# A nanobody against a bacterial tRNA methyltransferase

The starting design is a nanobody that lies against the helices of a tRNA methyltransferase from Parageobacillus caldoxylosilyticus, possibly a single domain of that enzyme. All structures and effects on binding described here come from computation, not experiment.

Target sequence: MNFYQQLVQQKLKTITPEELVSYSHDYNIPLTVEQAKKILHIARTNKINVFDPQERKKWVKELAKITSPQVAKKANELFLKFVNKK

Starting nanobody: QVQLQESGGGLVQPGGSLRLSCAASGSMPRPLIMGWYRQTPGNQRELVATIFDSHVYAYADSLKGRFTISRENAENTVYLQMNSLKPEDTAIYYCKYLVLGDSNELVDYWGQGTQVTVSS

Predicted starting complex, target first:
Amino acid sequence: MNFYQQLVQQKLKTITPEELVSYSHDYNIPLTVEQAKKILHIARTNKINVFDPQERKKWVKELAKITSPQVAKKANELFLKFVNKK
Amino acid sequence: QVQLQESGGGLVQPGGSLRLSCAASGSMPRPLIMGWYRQTPGNQRELVATIFDSHVYAYADSLKGRFTISRENAENTVYLQMNSLKPEDTAIYYCKYLVLGDSNELVDYWGQGTQVTVSS
């Protein structure tokens, strides 16, 4: 697991809906606090491994239902750039 | 154009401590991630520590808890506290900031480097 994956893993455990909204706006990904609450609830309840490609595909579909296909695609692309950064 | 500058390097005896800092010249958005790398002659730069915020950070396994990274958000400054220094820690230390660009690209800014020398 590289350093960027370690940072994502740590932040996913502790991030609040308000923090998620703040970061998403910094990345030009529009989220509401209510959407962020749903996202974090599902992610933590289902214990999704976002680093596994098959589990991530299912997660992206859930994200698209909560937000939109466009938002979900953008978030997934940015996530992959981030975790693959050397 | 934004440039990063490290400070706090120098010559220190084994067992000593140094505190490195890094600051940006010019205005830039708050960096997403800040980090420290080091390099010895003939080798690739290696990651020492990286920080997202005061609760989310990571270190290279080889540091054995001797180094502490921190960041100050108001001035976009990153610090590296280095304790119990060993001759093996002798290297040029570089800071790196990761910034989200206007087109959602991830942009690296590198510092100029500061020499840390640990000798008896």
């Amino acid at each position: 697991m590289n350093f960027y994956q370690q940072l994502v893993q740590q932040k996913l455990k502790t991030i609040t809906p308000e923090e998620l909204v703040s970061y998403s706006h910094d990345y030009n990904i529009p989220l509401t606090v209510e959407q962020a609450k749903k996202i974090l609830h599902i992610a933590r309840t289902n214990k999704i491994n976002v680093f596994d490609p098959q589990e991530r595909k299912k997660w992206v579909k859930e994200l698209a239902k909560i937000t939109s296909p466009q938002v979900a695609k953008k978030a997934n692309e940015l996530f992959l750039k981030f975790v693959n950064k050397k | 154009q934004v440039q990063l500058q490290e400070s706090g390097g120098g010559l220190v005896q084994p067992g000593g401590s140094l505190r490195l800092s890094c600051a940006a010249s010019g205005s830039m958005p708050r960096p997403l991630i800040m980090g420290w790398y080091r390099q010895t002659p003939g080798n690739q730069r290696e990651l020492v520590a990286t920080i997202f915020d005061s609760h989310v950070y990571a270190y290279a396994d080889s540091l054995k808890g001797r180094f502490t990274i921190s960041r100050e958000n108001a001035e976009n400054t990153v610090y590296l506290q280095m304790n119990s220094l060993k001759p093996e820690d002798t290297a040029i230390y570089y800071c790196k900031y990761l910034v989200l660009g206007d087109s959602n690209e991830l942009v690296d800014y590198w510092g100029q480097g500061t020499q840390v020398t640990v000798s008896s």

Residues are numbered sequentially along each chain, not by an antibody convention. The binder's CDR1 sets Leu32 against target Tyr27 and Phe82, and Ile33 against Tyr4, Leu7 and Phe82. CDR2 covers the target's Phe3, Leu7, Gln10, Lys11 and Tyr23, with framework Leu47 also meeting Phe3. CDR3 reaches target Tyr4, Tyr27, Lys81 and Phe82, and its Asp108 forms a salt bridge with Lys85. Every change below is made in the binder, and each round is judged against the best design so far.

Round 1. There is reason to expect that Ala58Thr with Tyr59Arg makes binding weaker. In CDR2, Ala58 rests on target Phe3, which Tyr59 only grazes. The variant cannot be placed reliably, so its contacts are unknown. A branched threonine may crowd the ring, but the new charge could equally be responsible.

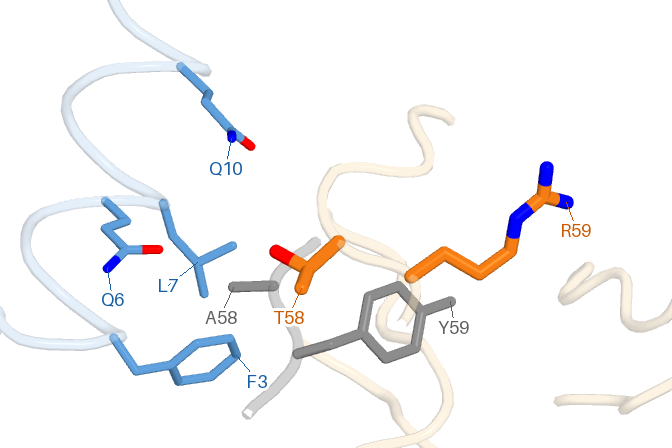
Ala58Thr and Tyr59Arg near target Phe3, Gln6, Leu7 and Gln10, with old side chains gray, new ones orange and target residues blue. These views use one predicted model apiece and draw its polar contacts as dashes; the description keeps to bonds found in a majority of the models.

Round 2. Phe52Tyr with Lys96Arg likely disfavors complex formation. Phe52 in CDR2 lies against target Lys11 and Tyr23, while Lys96 in CDR3 hydrogen-bonds to Tyr4. No dependable binding mode emerges. Both changes look conservative, yet an added hydroxyl and a broader charged group each need room and suitable partners.

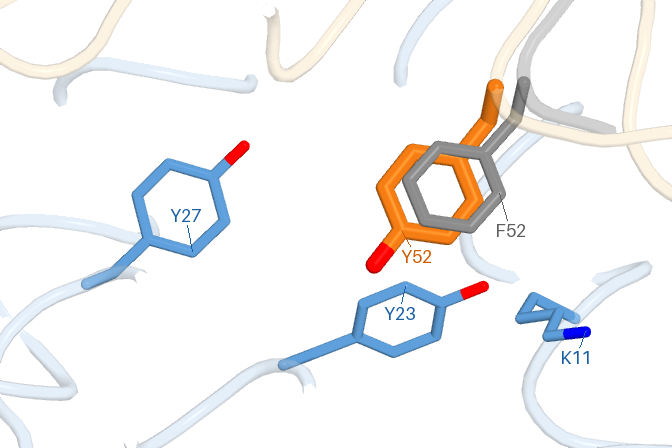
Phe52Tyr with target Lys11, Tyr23 and Tyr27.

Round 3. Phe52Leu is paired with Val56Met. Predicted verdict: loss. The first removes the ring beside target Lys11 and Tyr23. The second puts a long, flexible chain where CDR2's compact valine meets Leu7, Gln10 and Lys11. The variant's position is uncertain, so the starting design stays.

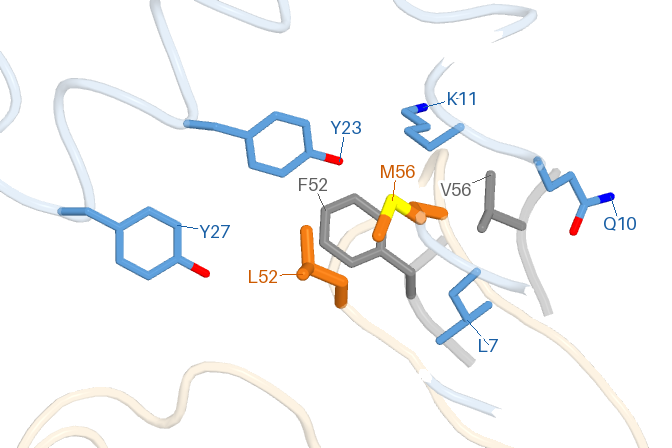
Val56Met and Phe52Leu with target Leu7, Gln10, Lys11, Tyr23 and Tyr27.

Round 4. Leu32Ile with Asp53Leu is expected to make binding stronger. Ile32 keeps CDR1's contacts with target Tyr27 and Phe82. In CDR2, Asp53 has a salt bridge to Lys11 but sits near the like-charged Glu19. Leucine gives up both and nestles against Lys11 and Tyr23, plausibly a better use of their nonpolar surfaces. Binder Arg30 gains contacts with Ser22 and Tyr23, and Phe52 shifts from Tyr23 to Leu7, which Thr50 and Val56 leave. Both changes are carried forward.

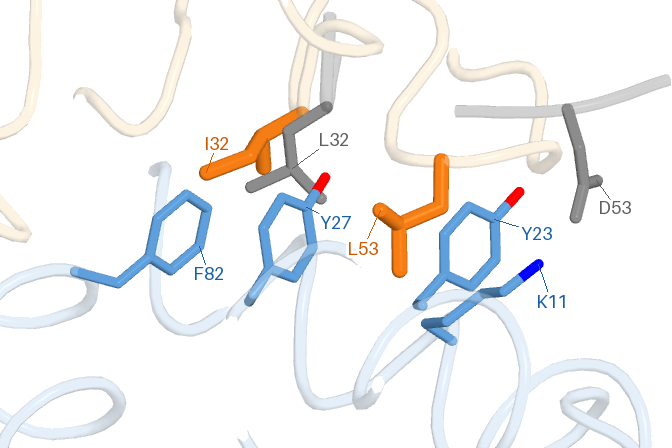
Asp53Leu and Leu32Ile with target Lys11, Tyr23, Tyr27 and Phe82, the old binder laid onto the new pose.

Round 5. Ile33Leu with His55Asp likely favors complex formation. Leu33 in CDR1 only brushes target Tyr4 and Leu7, making less contact than isoleucine does. In CDR2, however, Asp55 replaces a marginal histidine and forms a salt bridge with Lys11, albeit near Glu19. Binder Leu53 adds a backbone hydrogen bond to Lys11, and Val56 regains Leu7, while Tyr57 loses contacts. The bonds to Lys11 may outweigh the losses, though neither change is tested alone. Both are kept.

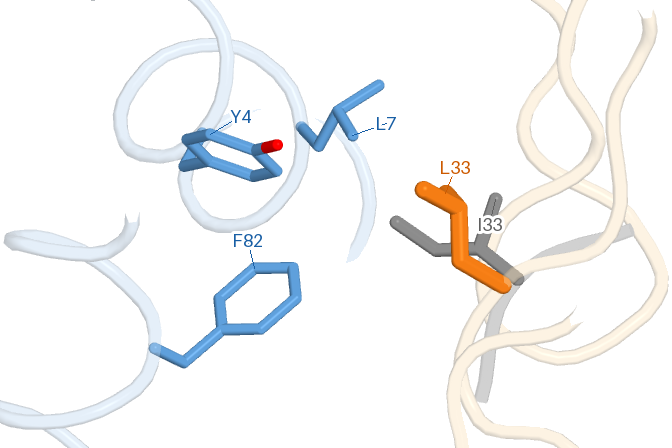
Ile33Leu with target Tyr4, Leu7 and Phe82.

Round 6. Arg30Tyr is paired with Asp55Glu. Predicted verdict: a large loss. Arg30 in CDR1 hydrogen-bonds to target Ser22, leans on Tyr23 and forms a salt bridge with Asp26. Tyrosine cannot supply that charge, and the longer Glu55 may fit poorly between Lys11 and Glu19. Both ideas are conjecture, since the variant has no trustworthy placement.

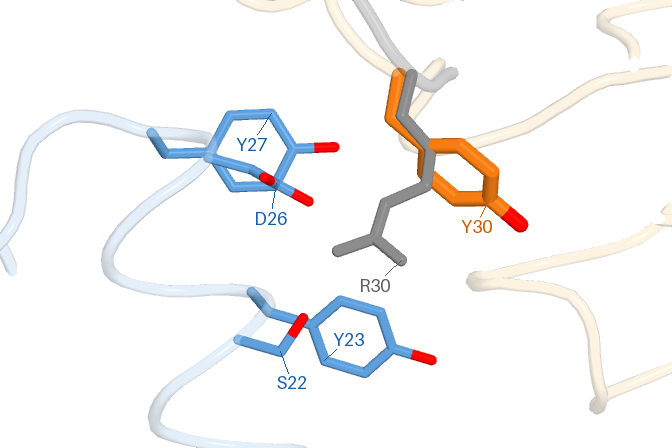
Arg30Tyr with target Ser22, Tyr23, Asp26 and Tyr27.

Round 7. There is reason to expect that Arg30Gln with Phe52Pro makes binding much weaker. Glutamine can hydrogen-bond but offers no charge to target Asp26. Proline constrains the backbone and removes a ring that now sits among Leu7, Val8, Lys11 and Phe82. The modelled complex is too uncertain to show new contacts.

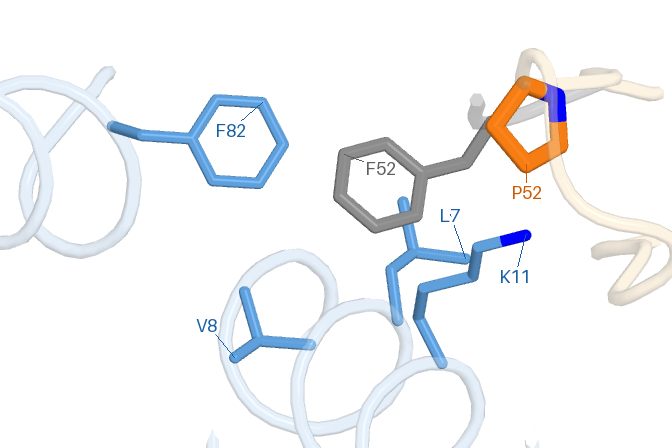
Phe52Pro with target Leu7, Val8, Lys11 and Phe82, the variant laid onto the earlier design's pose.

Round 8. Arg30Lys with Asp55Gly likely disfavors complex formation, and strongly. Lysine retains the charge but lacks arginine's flat, multiply bonding head for target Ser22, Tyr23 and Asp26. Glycine cannot form the salt bridge to Lys11. No reliable arrangement is found, and either change could be the cause.

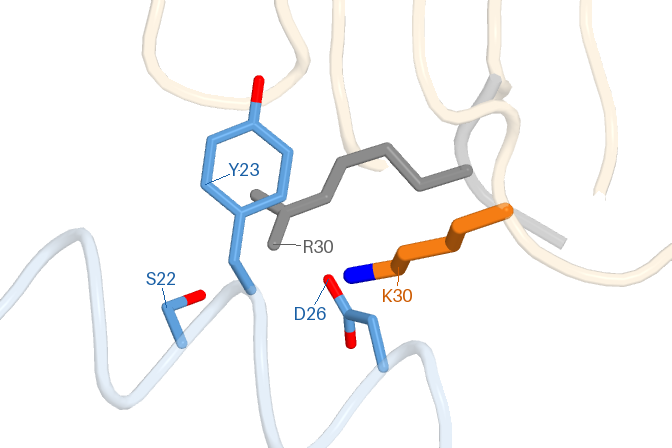
Arg30Lys with target Ser22, Tyr23 and Asp26.

Round 9. Phe52Leu is paired with Leu98Ile. Predicted verdict: loss. Leu52 still meets target Leu7, Val8 and Phe82 but no longer Lys11. In CDR3, Ile98 keeps Lys85 and trades Phe82 for Tyr4. Binder Leu53 loses backbone hydrogen bonds to Lys11 and Tyr23, and Ser54 switches its bond from Tyr23 to Glu19. Side-chain shape appears to matter here, beyond hydrophobicity alone.

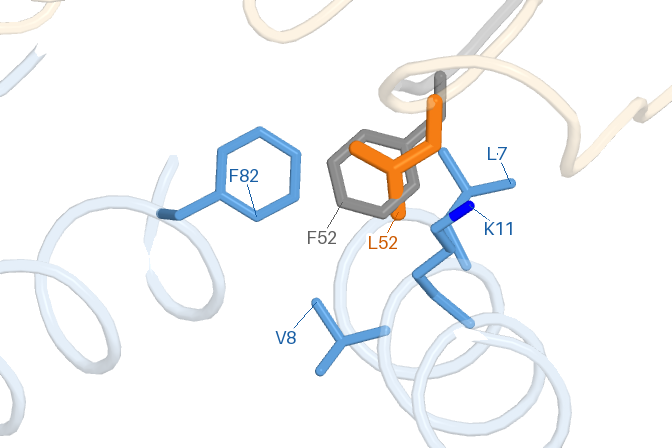
Phe52Leu with target Leu7, Val8, Lys11 and Phe82.

Round 10. Thr50Phe with Leu106Phe is expected to make binding much weaker. Phe50 in CDR2 meets target Phe3, as threonine does, and Phe106 in CDR3 adds Lys85 to leucine's contacts with Lys81 and Phe82. Binder Asn104 gains Leu78, while Val56 loses Leu7. Bulky rings may disturb the fit, but these contacts do not explain so large a drop.

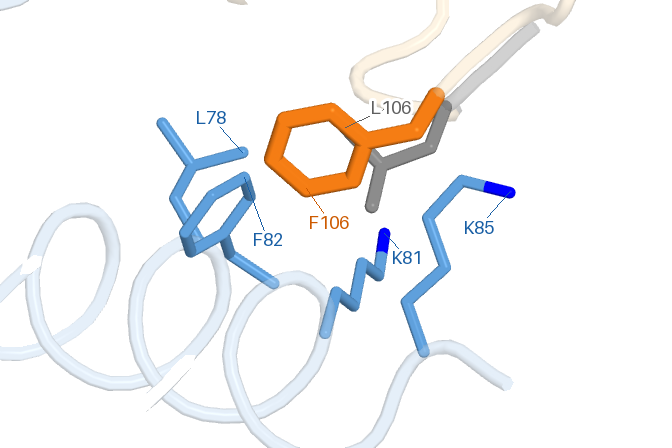
Leu106Phe with target Leu78, Lys81, Phe82 and Lys85.

Round 11. Leu53Phe with Leu106Glu likely leaves complex formation about the same. Phe53 spreads across target Lys11, Ile15, Glu19 and Tyr23 but loses leucine's backbone hydrogen bonds. Glu106 stays against Lys81 and exchanges Phe82 for a salt bridge with Lys85. Binder Asp55 gains a bond to Thr14, and Ile32 leaves Tyr27. Gains and losses may cancel, and neither change is kept.

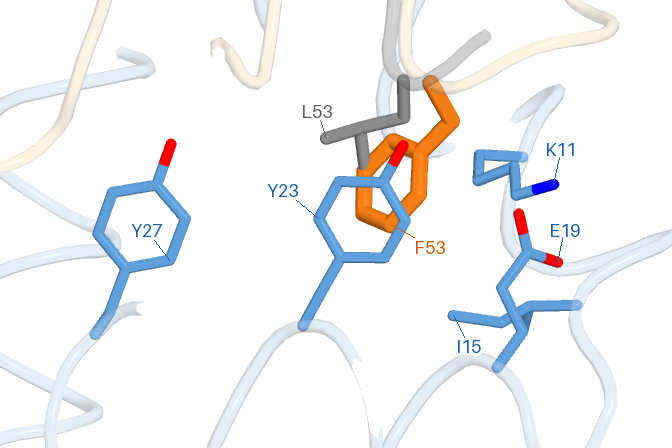
Leu53Phe with target Lys11, Ile15, Glu19, Tyr23 and Tyr27.

Round 12. Leu98Ile is paired with Asp108Ala. Predicted verdict: loss. Ile98 meets target Tyr4 in place of Phe82 and Lys85, and alanine removes CDR3's salt bridge to Lys85. Binder Lys96 no longer sits near that like charge, but the relief apparently does not make up for the lost contacts.

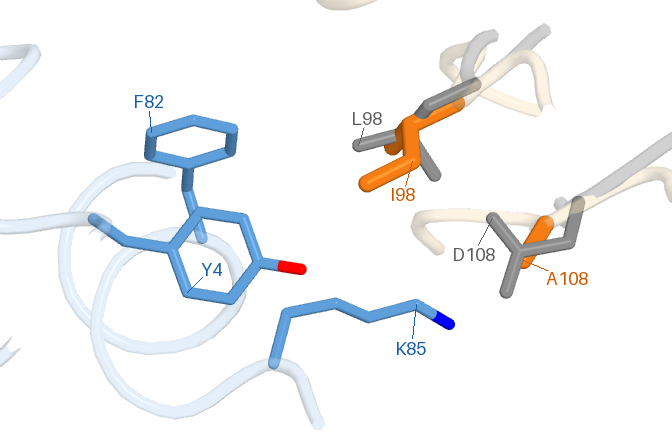
Leu98Ile and Asp108Ala with target Tyr4, Phe82 and Lys85.

Round 13. There is reason to expect that Pro31Lys with Asp55Lys makes binding much weaker. Position 31 in CDR1 only skims target Tyr27, before and after. Lys55 pairs with Glu19 instead of Lys11, while binder Arg30 loses its hold on Ser22 and Tyr23 and its salt bridge to Asp26. Removing the proline may loosen CDR1, or the charge reversal may shift the binder.

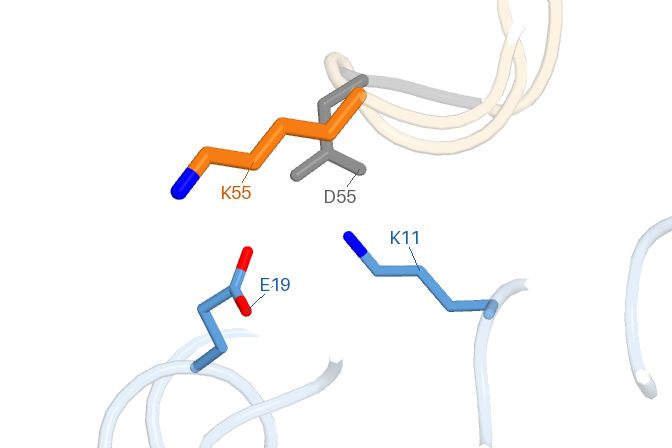
Asp55Lys with target Lys11 and Glu19.

Round 14. Phe52Thr with Ser54Phe likely disfavors complex formation by a wide margin. Small, polar threonine is probably a poor substitute for the ring among target Leu7, Val8, Lys11 and Phe82. Phenylalanine, also in CDR2, cannot make serine's side-chain hydrogen bond to Tyr23. The variant has no well-defined position on the target.

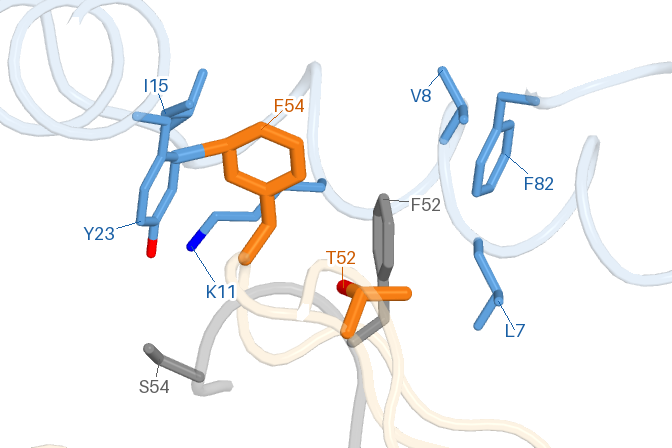
Phe52Thr and Ser54Phe with target Leu7, Val8, Lys11, Ile15, Tyr23 and Phe82.

Round 15. Thr50Tyr is paired with Glu105Asp. Predicted verdict: loss. Tyr50 stays against target Phe3, and Asp105 in CDR3 turns a glancing contact with Lys81 into a salt bridge. Binder Leu33 gains Tyr4 and Phe82. Yet Val56 leaves Leu7, just as in round 10, suggesting that a ring at position 50 displaces part of CDR2.

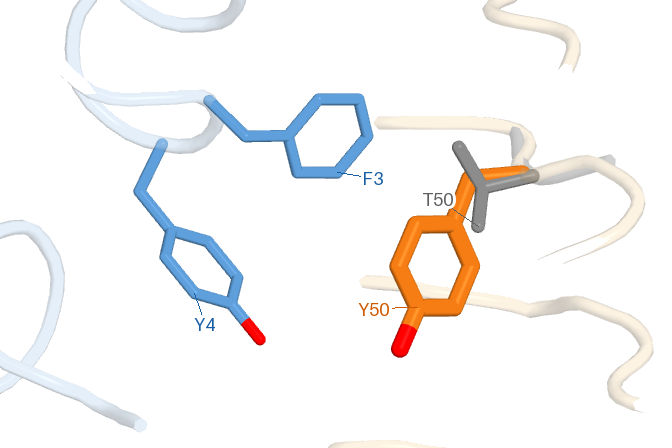
Thr50Tyr with target Phe3 and Tyr4.

Round 16. Ser54Arg with Asn104Gly is expected to make binding stronger. Arg54 loses serine's hydrogen bond to target Tyr23 and hardly meets that residue, so the bond seems dispensable. Gly104 in CDR3 retains asparagine's backbone hydrogen bond to Lys81. Glycine may ease the loop's conformation, but the contacts do not account for the gain. Both changes are kept.

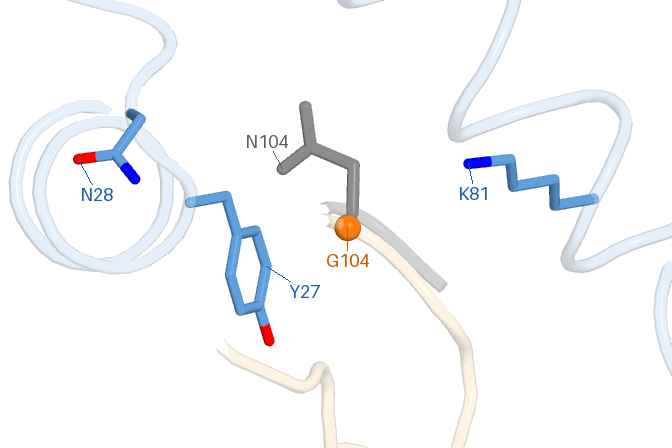
Asn104Gly with target Tyr27, Asn28 and Lys81.

The best design overall comes from round 16 and carries Leu32Ile, Ile33Leu, Asp53Leu, Ser54Arg, His55Asp and Asn104Gly. It is predicted to bind far better than the start, and its interface is modelled with confidence.

Final nanobody: QVQLQESGGGLVQPGGSLRLSCAASGSMPRPILMGWYRQTPGNQRELVATIFLRDVYAYADSLKGRFTISRENAENTVYLQMNSLKPEDTAIYYCKYLVLGDSGELVDYWGQGTQVTVSS

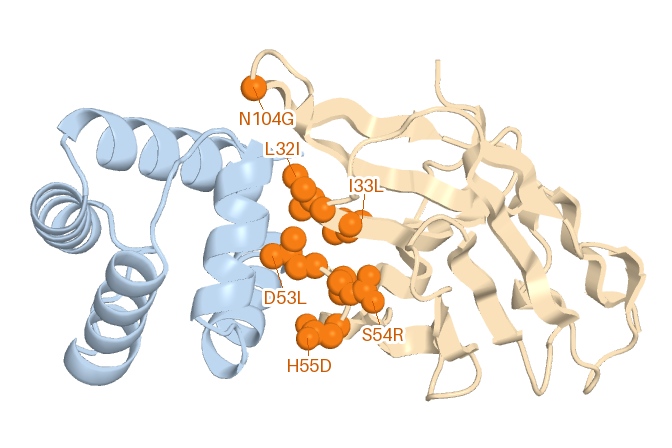
The final complex, with the target pale blue, the binder pale orange and side chains that differ from the start as orange spheres.

Because changes come in pairs, preferences at single positions remain inferences. The predictions favor a nonpolar center, with binder Phe52 among target Leu7, Val8, Lys11 and Phe82, and a hydrophobic residue at 53 against Lys11 and Tyr23. Binder Ile32, Leu98 and Leu100 cover the target's Tyr27, Leu78 and Phe82 between them, while compact Thr50, Val56 and Ala58 suit the surface around Phe3 and Leu7.

Around this center, the predictions favor binder Arg30 facing target Ser22, Tyr23 and Asp26, Asp55 paired with Lys11, and Asp108 paired with Lys85. Arginine at 54 and glycine at 104 are favored together, and position 106 appears to accept leucine or glutamate. They weigh against replacing Arg30, Phe52 or Asp55, even with close relatives, and against an aromatic ring at 50 or isoleucine at 98.